Side-chain recognition between a minibinder and a tetratricopeptide repeat protein

The target was a tetratricopeptide repeat protein from Desulfovibrionaceae.

Target sequence: MPEVQAIVRYNSEACRAEREGRLDQAMLSLAMALRLAREIDRPLLEAHSKKHMGRIYARAGRPEEAELCFRMALRLRPSGFAGL

Starting binder sequence: MTKKELKEIIFALISAENKVVSIFFKEMEKNPSPETEKLLDVVLKVFDEVDKRLLDRLDELEEQ

This is the structural model for those sequences.
Amino acid sequence: MPEVQAIVRYNSEACRAEREGRLDQAMLSLAMALRLAREIDRPLLEAHSKKHMGRIYARAGRPEEAELCFRMALRLRPSGFAGL
Amino acid sequence: MTKKELKEIIFALISAENKVVSIFFKEMEKNPSPETEKLLDVVLKVFDEVDKRLLDRLDELEEQ
């Protein structure tokens, strides 16, 4: 499926940018992977990109943002909005 | 176990999970395969369930 291959390429670009210390570029590539995974209804691939974003935040010394990313990847319990 | 210790475990685990998945992505770039994609889906599902259980435990500790 060509959309999955594009997600794979965006994730590889993010890994390369991360290895080179270009964390802003890594985040942009992950955002592209995340949007495409959402568009094609692949929620586990979407979650992976969000967890990878969280790991980049943790590496940058921002653990609160990292934890938020991890929780968002797992679709944190909505408070009080049954049926939405 | 303390909240700090559990957070450290979660961060380390997710880092390891990301590295495993990156090996799958590297393989899929070289050799696109429905079988590799199916195995990746299984792996992602298992990691998602483990991460969910650990974050649920963290929520329990934060209620104290």

Every structure and outcome here reflects a computed view of the interface, and none was measured in a laboratory.

The first variant was K7E/L44M. In the starting design, the initial incumbent, binder K7 formed a salt bridge with target E67, and binder L44 lay against the target's L44 and L45. The variant was predicted to bind far less tightly and was dropped. Methionine kept both leucine contacts, but E7 faced a like charge, and binder N18 lost target H52. Turning attraction into repulsion was the likelier cause, although the edits were not separated.

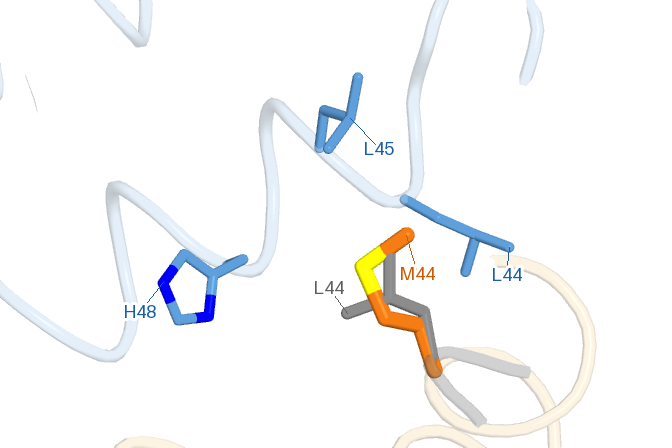
Binder edit L44M beside target L44, L45 and H48, with the old side chain gray, the new one orange and target residues blue. The close-ups each come from a single predicted structure, whose polar contacts are dashed; the discussion ignores those that don't recur across predictions.

In K45R/L55F, the old lysine only grazed target L44, while the leucine rested on target F70, R71 and L74. This binder was predicted to outbind the incumbent and replaced it, carrying both edits forward. R45 lay against target L44 and F81, and F55 added target E67 to the leucine's partners. The broader ring plausibly covered more of this patch of nonpolar groups and charged side-chain stems, though the arginine may have contributed.

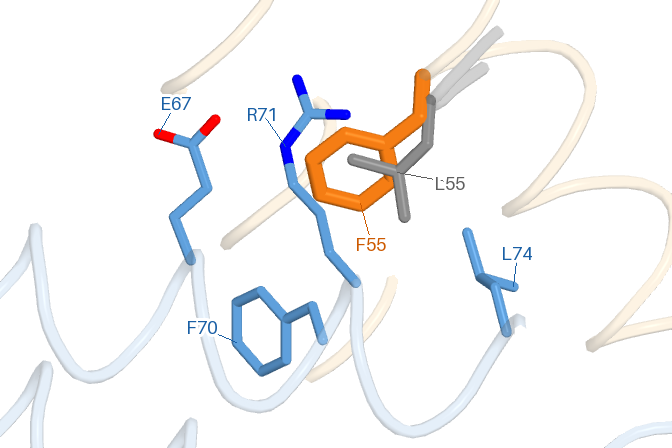
Binder edit L55F with target E67, F70, R71 and L74.

S15N/F55L changed a serine touching target R55 and removed the ring that met target E67, F70, R71 and L74. The computed outcome for engagement was a loss, and the incumbent stayed. N15 gained a hydrogen bond to target R55, but L55 reached only target R71 and L74. Reduced coverage of that patch may have outweighed the new bond.

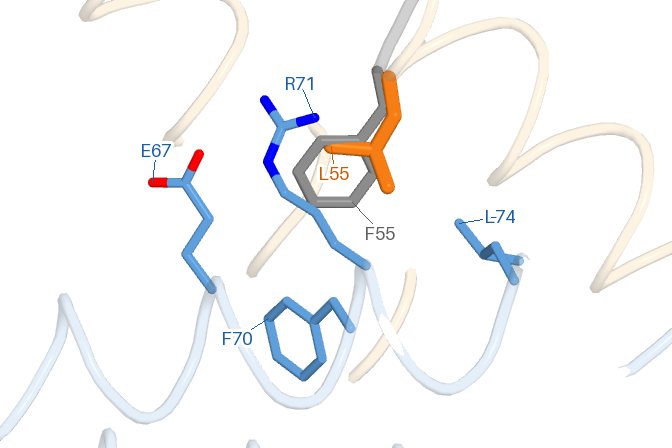
Binder edit F55L with target E67, F70, R71 and L74.

E29M/F55M replaced the same ring, along with a glutamate hydrogen-bonded to target S12. The modelled complex held together less tightly than the incumbent's. M29 traded that bond for contact with target V8 and R9, M55 missed target E67 and F70, and binder M28 lost its backbone hydrogen bond to target Q5. Either the missing bonds or the narrower side chain at 55 could have been responsible.

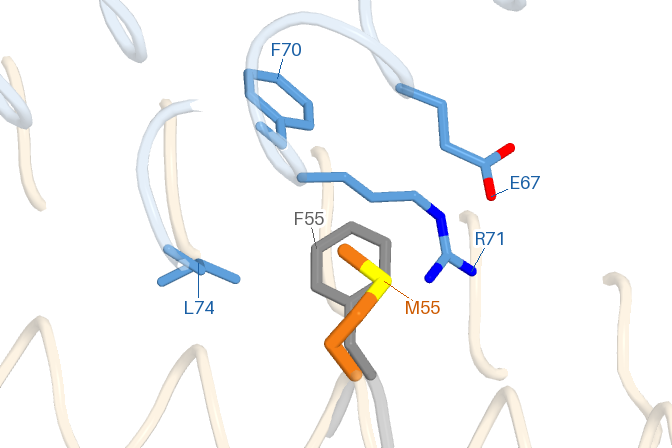
Binder edit F55M with target E67, F70, R71 and L74.

F11M/E37L altered a phenylalanine nestled among target A58, P63, A66, E67 and F70, and a glutamate that touched target V4 and paired with target R42. The variant was predicted to underperform the incumbent. On the target, M11 retained only A58 and F70, and L37 only V4, while binder K7 also lost its salt bridge. Thinner packing and lost charge pairs probably acted together.

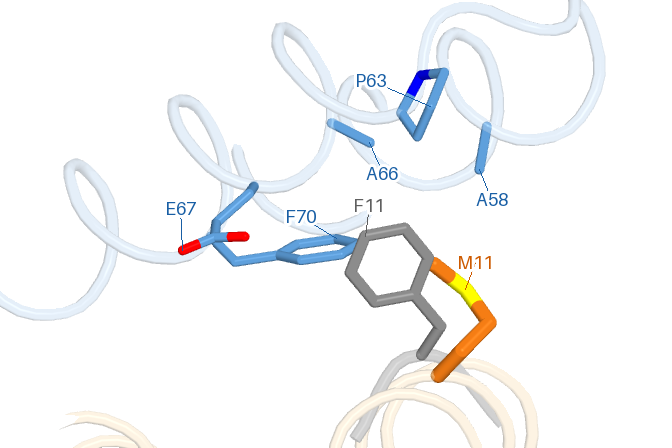
Binder edit F11M with target A58, P63, A66, E67 and F70.

In R45N/F47D, the outgoing arginine contacted target L44 and F81, and the phenylalanine scarcely reached target K51. Predicted engagement was essentially unchanged, and as with every tie, the incumbent was kept. N45 held target L44 but not F81, and D47 remained marginal. This suggested that the earlier gain owed more to binder F55 than to R45.

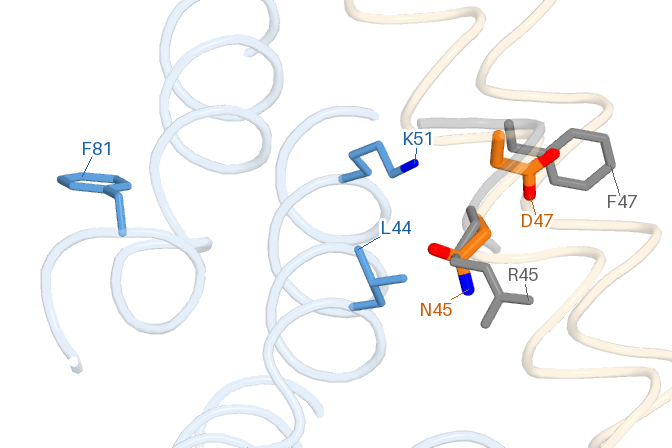
Binder edits R45N/F47D with target L44, K51 and F81.

D48K/F55D replaced an aspartate lying against target L44 and R77, and the ring spanning target E67, F70, R71 and L74. The complex was predicted to be far less tightly bound than the incumbent's. K48 hydrogen-bonded to the backbone of target L74, and D55 formed salt bridges with target R71 and R75. However, the ring's packing vanished, and binder F11 lost target P63, A66 and E67. A carboxylate is costly to strip of water, so the new charge pairs may have been poor compensation for nonpolar contact.

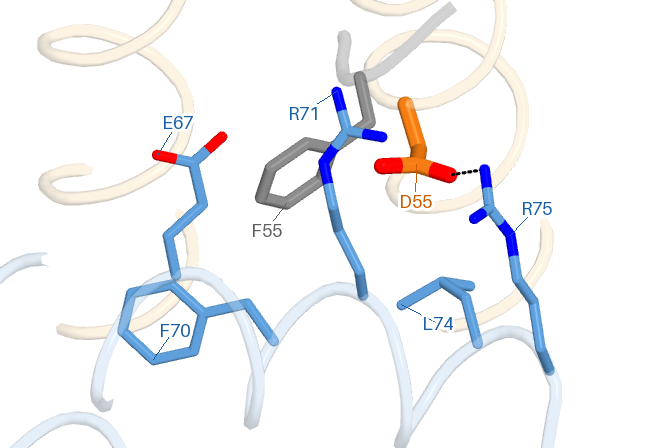
Binder edit F55D with target E67, F70, R71, L74 and R75.

N18I/K52R changed an asparagine that touched target H48 and hydrogen-bonded to target R55, and a lysine beside the like-charged target R77. The binder was predicted to outbind the incumbent, and both edits were carried forward. I18 gave up the hydrogen bond but fitted against target H48, H52 and R55, while R52 contacted target L74 and hydrogen-bonded to its backbone. Fuller packing on the histidines, relief of repulsion and the new bond were all plausible contributors.

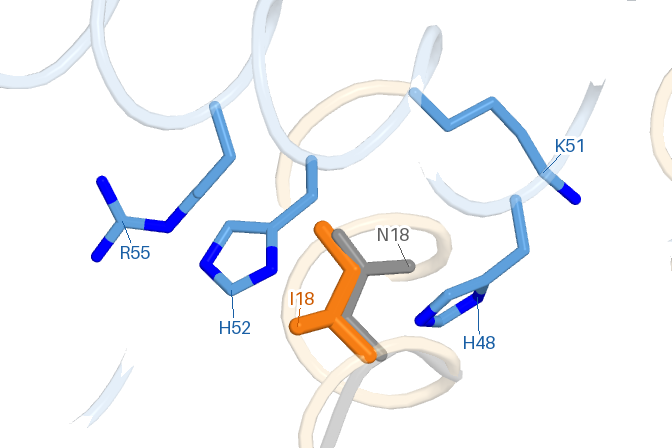
Binder edit N18I with target H48, K51, H52 and R55.

In E37A/D48H, the glutamate had engaged target V4 and R42, and the aspartate target L44. The modelled effect on engagement was negligible. A37 made no lasting contact, whereas the new histidine touched target L44 and L74 and hydrogen-bonded to the target's K51 and L76 backbone. Binder R52 lost its hold on target L74, so gains and losses may have cancelled.

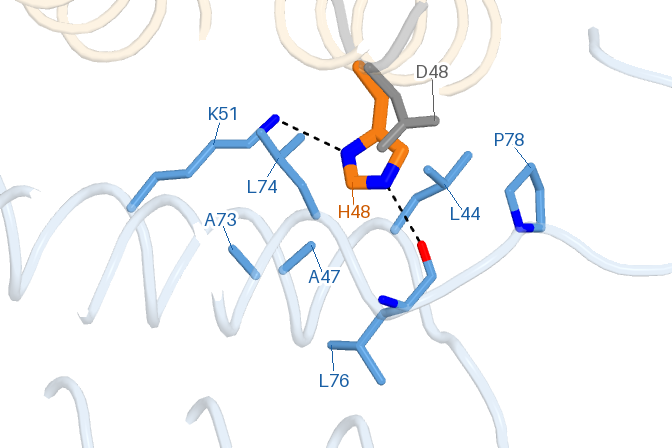
Binder edit D48H with target residues including L44, K51, L74 and L76.

M28L/D41L replaced a methionine that touched target V8 and made a backbone hydrogen bond to target Q5, and an aspartate at the fringe of target R42 and L44. The complex was predicted to be about as tight as the incumbent's. L28 preserved both interactions, and L41 stayed peripheral. Although polar contacts shifted elsewhere, leucine appeared an adequate substitute at 28, where a backbone bond needed no particular side chain.

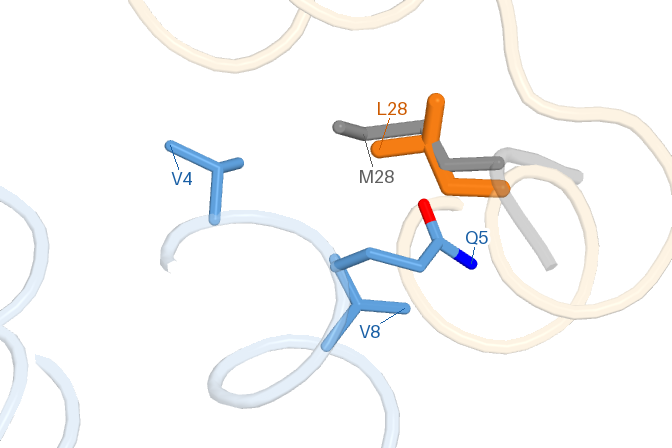
Binder edit M28L with target V4, Q5 and V8.

K19D/D51Q altered a lysine with no stable partner and an aspartate salt-bridged to target K51. This binder roughly matched the incumbent in predicted affinity. D19 paired with target R55, and Q51 hydrogen-bonded to target K51 while touching target L74. These additions may have offset a shift of binder F11 away from target P63, A66 and E67.

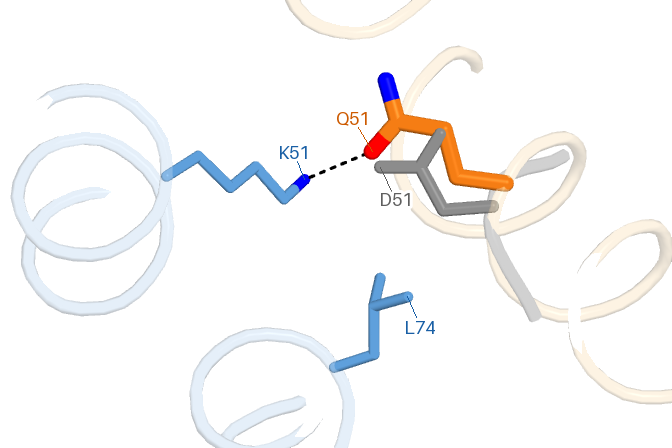
Binder edit D51Q with target K51 and L74.

In K26D/M28L, the lysine had no persistent contact, and the methionine met target Q5 and V8. The computed outcome was no appreciable change in engagement. D26 hydrogen-bonded to target S12, and L28 again kept the methionine's contacts. A hydrogen bond at the rim competes with water, which could explain the lack of benefit.

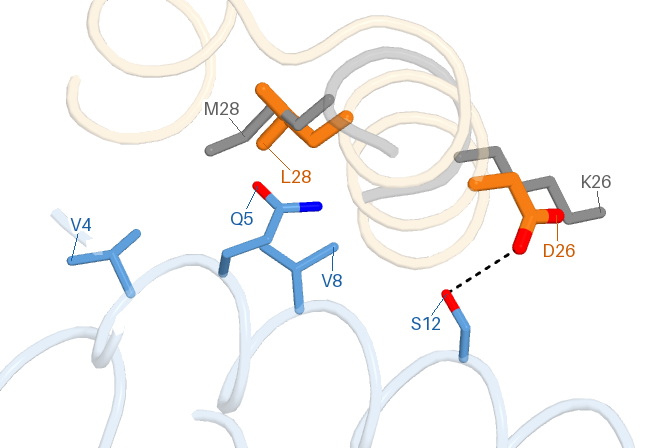
Binder edits K26D/M28L with target V4, Q5, V8 and S12.

L44A/E49D shortened the binder leucine resting on target L44 and L45, and a glutamate touching target L84. The variant was expected to bind less tightly than the incumbent. A44 lost target L45, D49 had no steady partner, and binder D48 lost target L44. Alanine was probably too small to fill the space against the leucine pair, though the edit at 49 could have shared the blame.

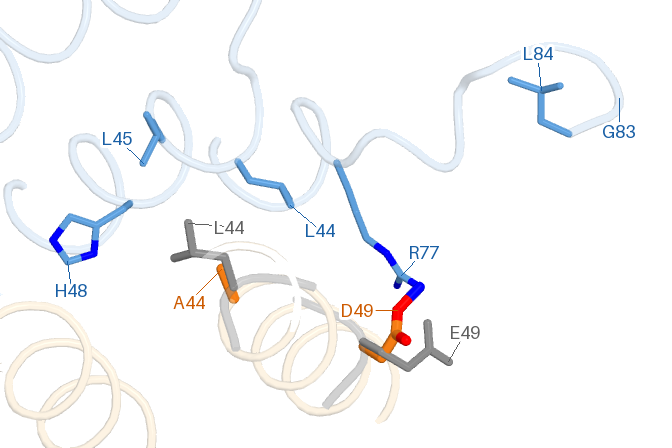
Binder edits L44A/E49D with target residues including L44, L45 and L84.

P32A/E62S changed a loop proline lying against target Q5 and a glutamate that just brushed target R71. The binder was predicted to be on a par with the incumbent. A32 barely reached target Q5, and S62 made no consistent contact, suggesting that these outlying positions contributed little.

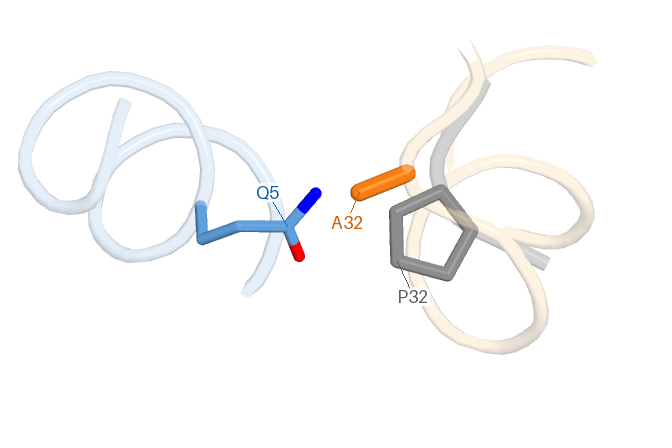
Binder edit P32A with target Q5.

In V21Y/L40M, the valine sat against target H48, and the leucine skimmed target L45. The predicted result was a loss of engagement. Both new residues kept those contacts, but binder I18 lost target H48, and new contacts with target G80, F81 and L84 did not compensate. The bulky tyrosine may have crowded its neighbor off the histidine.

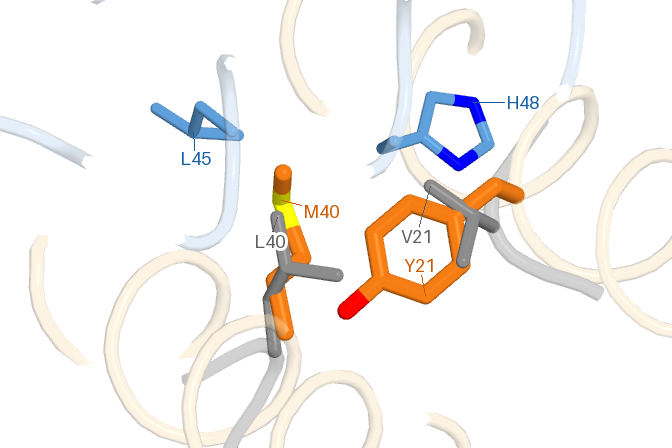
Binder edits V21Y/L40M with target L45 and H48.

D41F/F47E replaced an aspartate in glancing contact with target R42 and L44, and a phenylalanine at the edge of target K51. The modelled complex was about as tight as the incumbent's. F41 settled against target R42 and L45, while E47 remained marginal. The contacts did not explain why the added packing brought no gain.

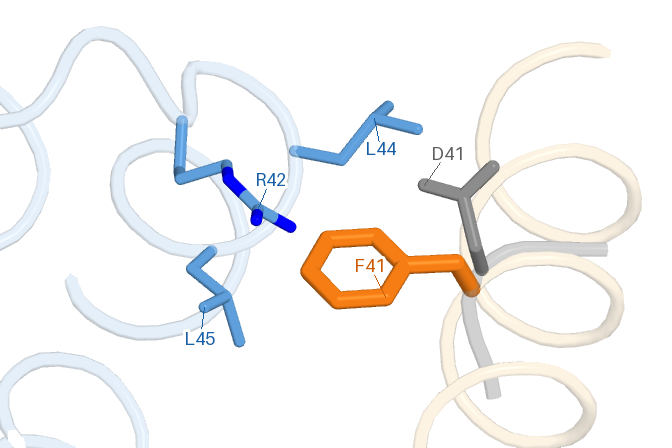
Binder edit D41F with target R42, L44 and L45.

F11M/E49F changed the ring among target A58, P63, A66, E67 and F70, and the glutamate on target L84. The binder approximately matched the incumbent in computed affinity. M11 again kept only target A58 and F70, F49 found no stable partner, and binder E62 paired with target R71. Unlike in F11M/E37L, the salt bridges of binder K7 and E37 survived, which may explain the tolerance, although the incumbent also differed.

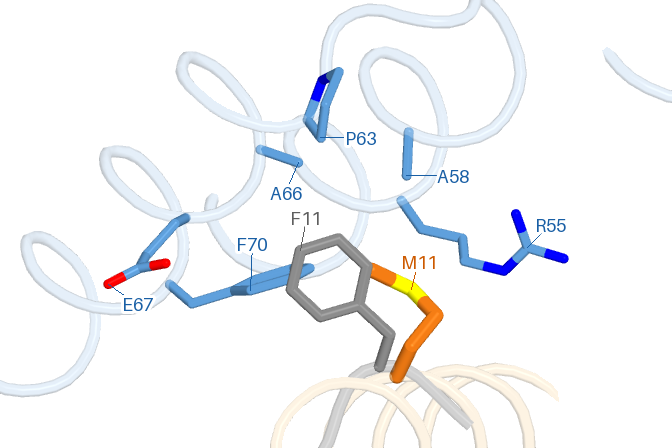
Binder edit F11M with target R55, A58, P63, A66, E67 and F70.

S15D/F55I replaced a serine hydrogen-bonded to target R55 and the ring on target E67, F70, R71 and L74. Predicted engagement stayed about the same. I55 lost target E67 and F70, as leucine and methionine had, but D15 formed salt bridges with target R55 and R59, and binder E62 with target R71. These charge pairs plausibly made up for the lost packing.

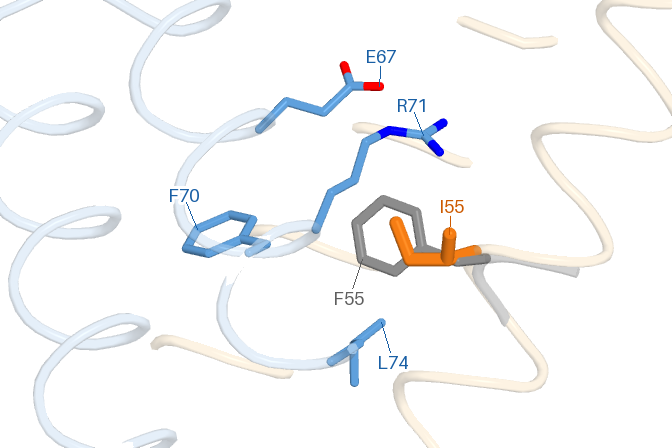
Binder edit F55I with target E67, F70, R71 and L74.

The best design overall carried N18I/K45R/K52R/L55F. It was predicted to bind better than the start, and its interface was modelled with confidence.

Final binder sequence: MTKKELKEIIFALISAEIKVVSIFFKEMEKNPSPETEKLLDVVLRVFDEVDRRLFDRLDELEEQ

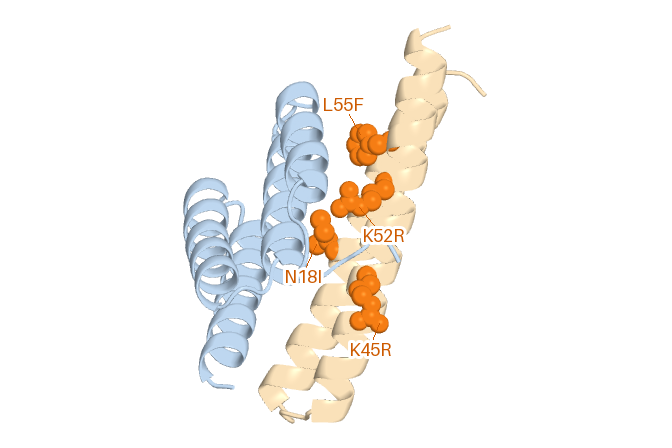
The final complex, with the target pale blue, the binder pale orange and side chains differing from the start as orange spheres.

For this target, the predictions favored well-fitted nonpolar side chains along both binder helices. On the first, F11 covered the target patch around A58 and F70, I18 and the compact V21 met target H48, and the unedited I14 and F25 lay against target F70 and V8, respectively. On the second, the preferred residues were a leucine at 44 against the target's leucine pair and an aromatic ring at 55 across target E67, F70, R71 and L74. Around this core, the favored design placed K7 opposite target E67 and R52 at the backbone of target L74.

The predictions disfavored variants with an acid at binder position 7 or 55 most strongly, followed by those with tyrosine at 21 or alanine at 44. Aliphatic replacements at 11 or 55 were tolerated only alongside preserved or added salt bridges, while positions 28, 32, 41, 47 and 62 accepted the changes tried. Because edits always came in pairs, each preference for a single position remained an inference.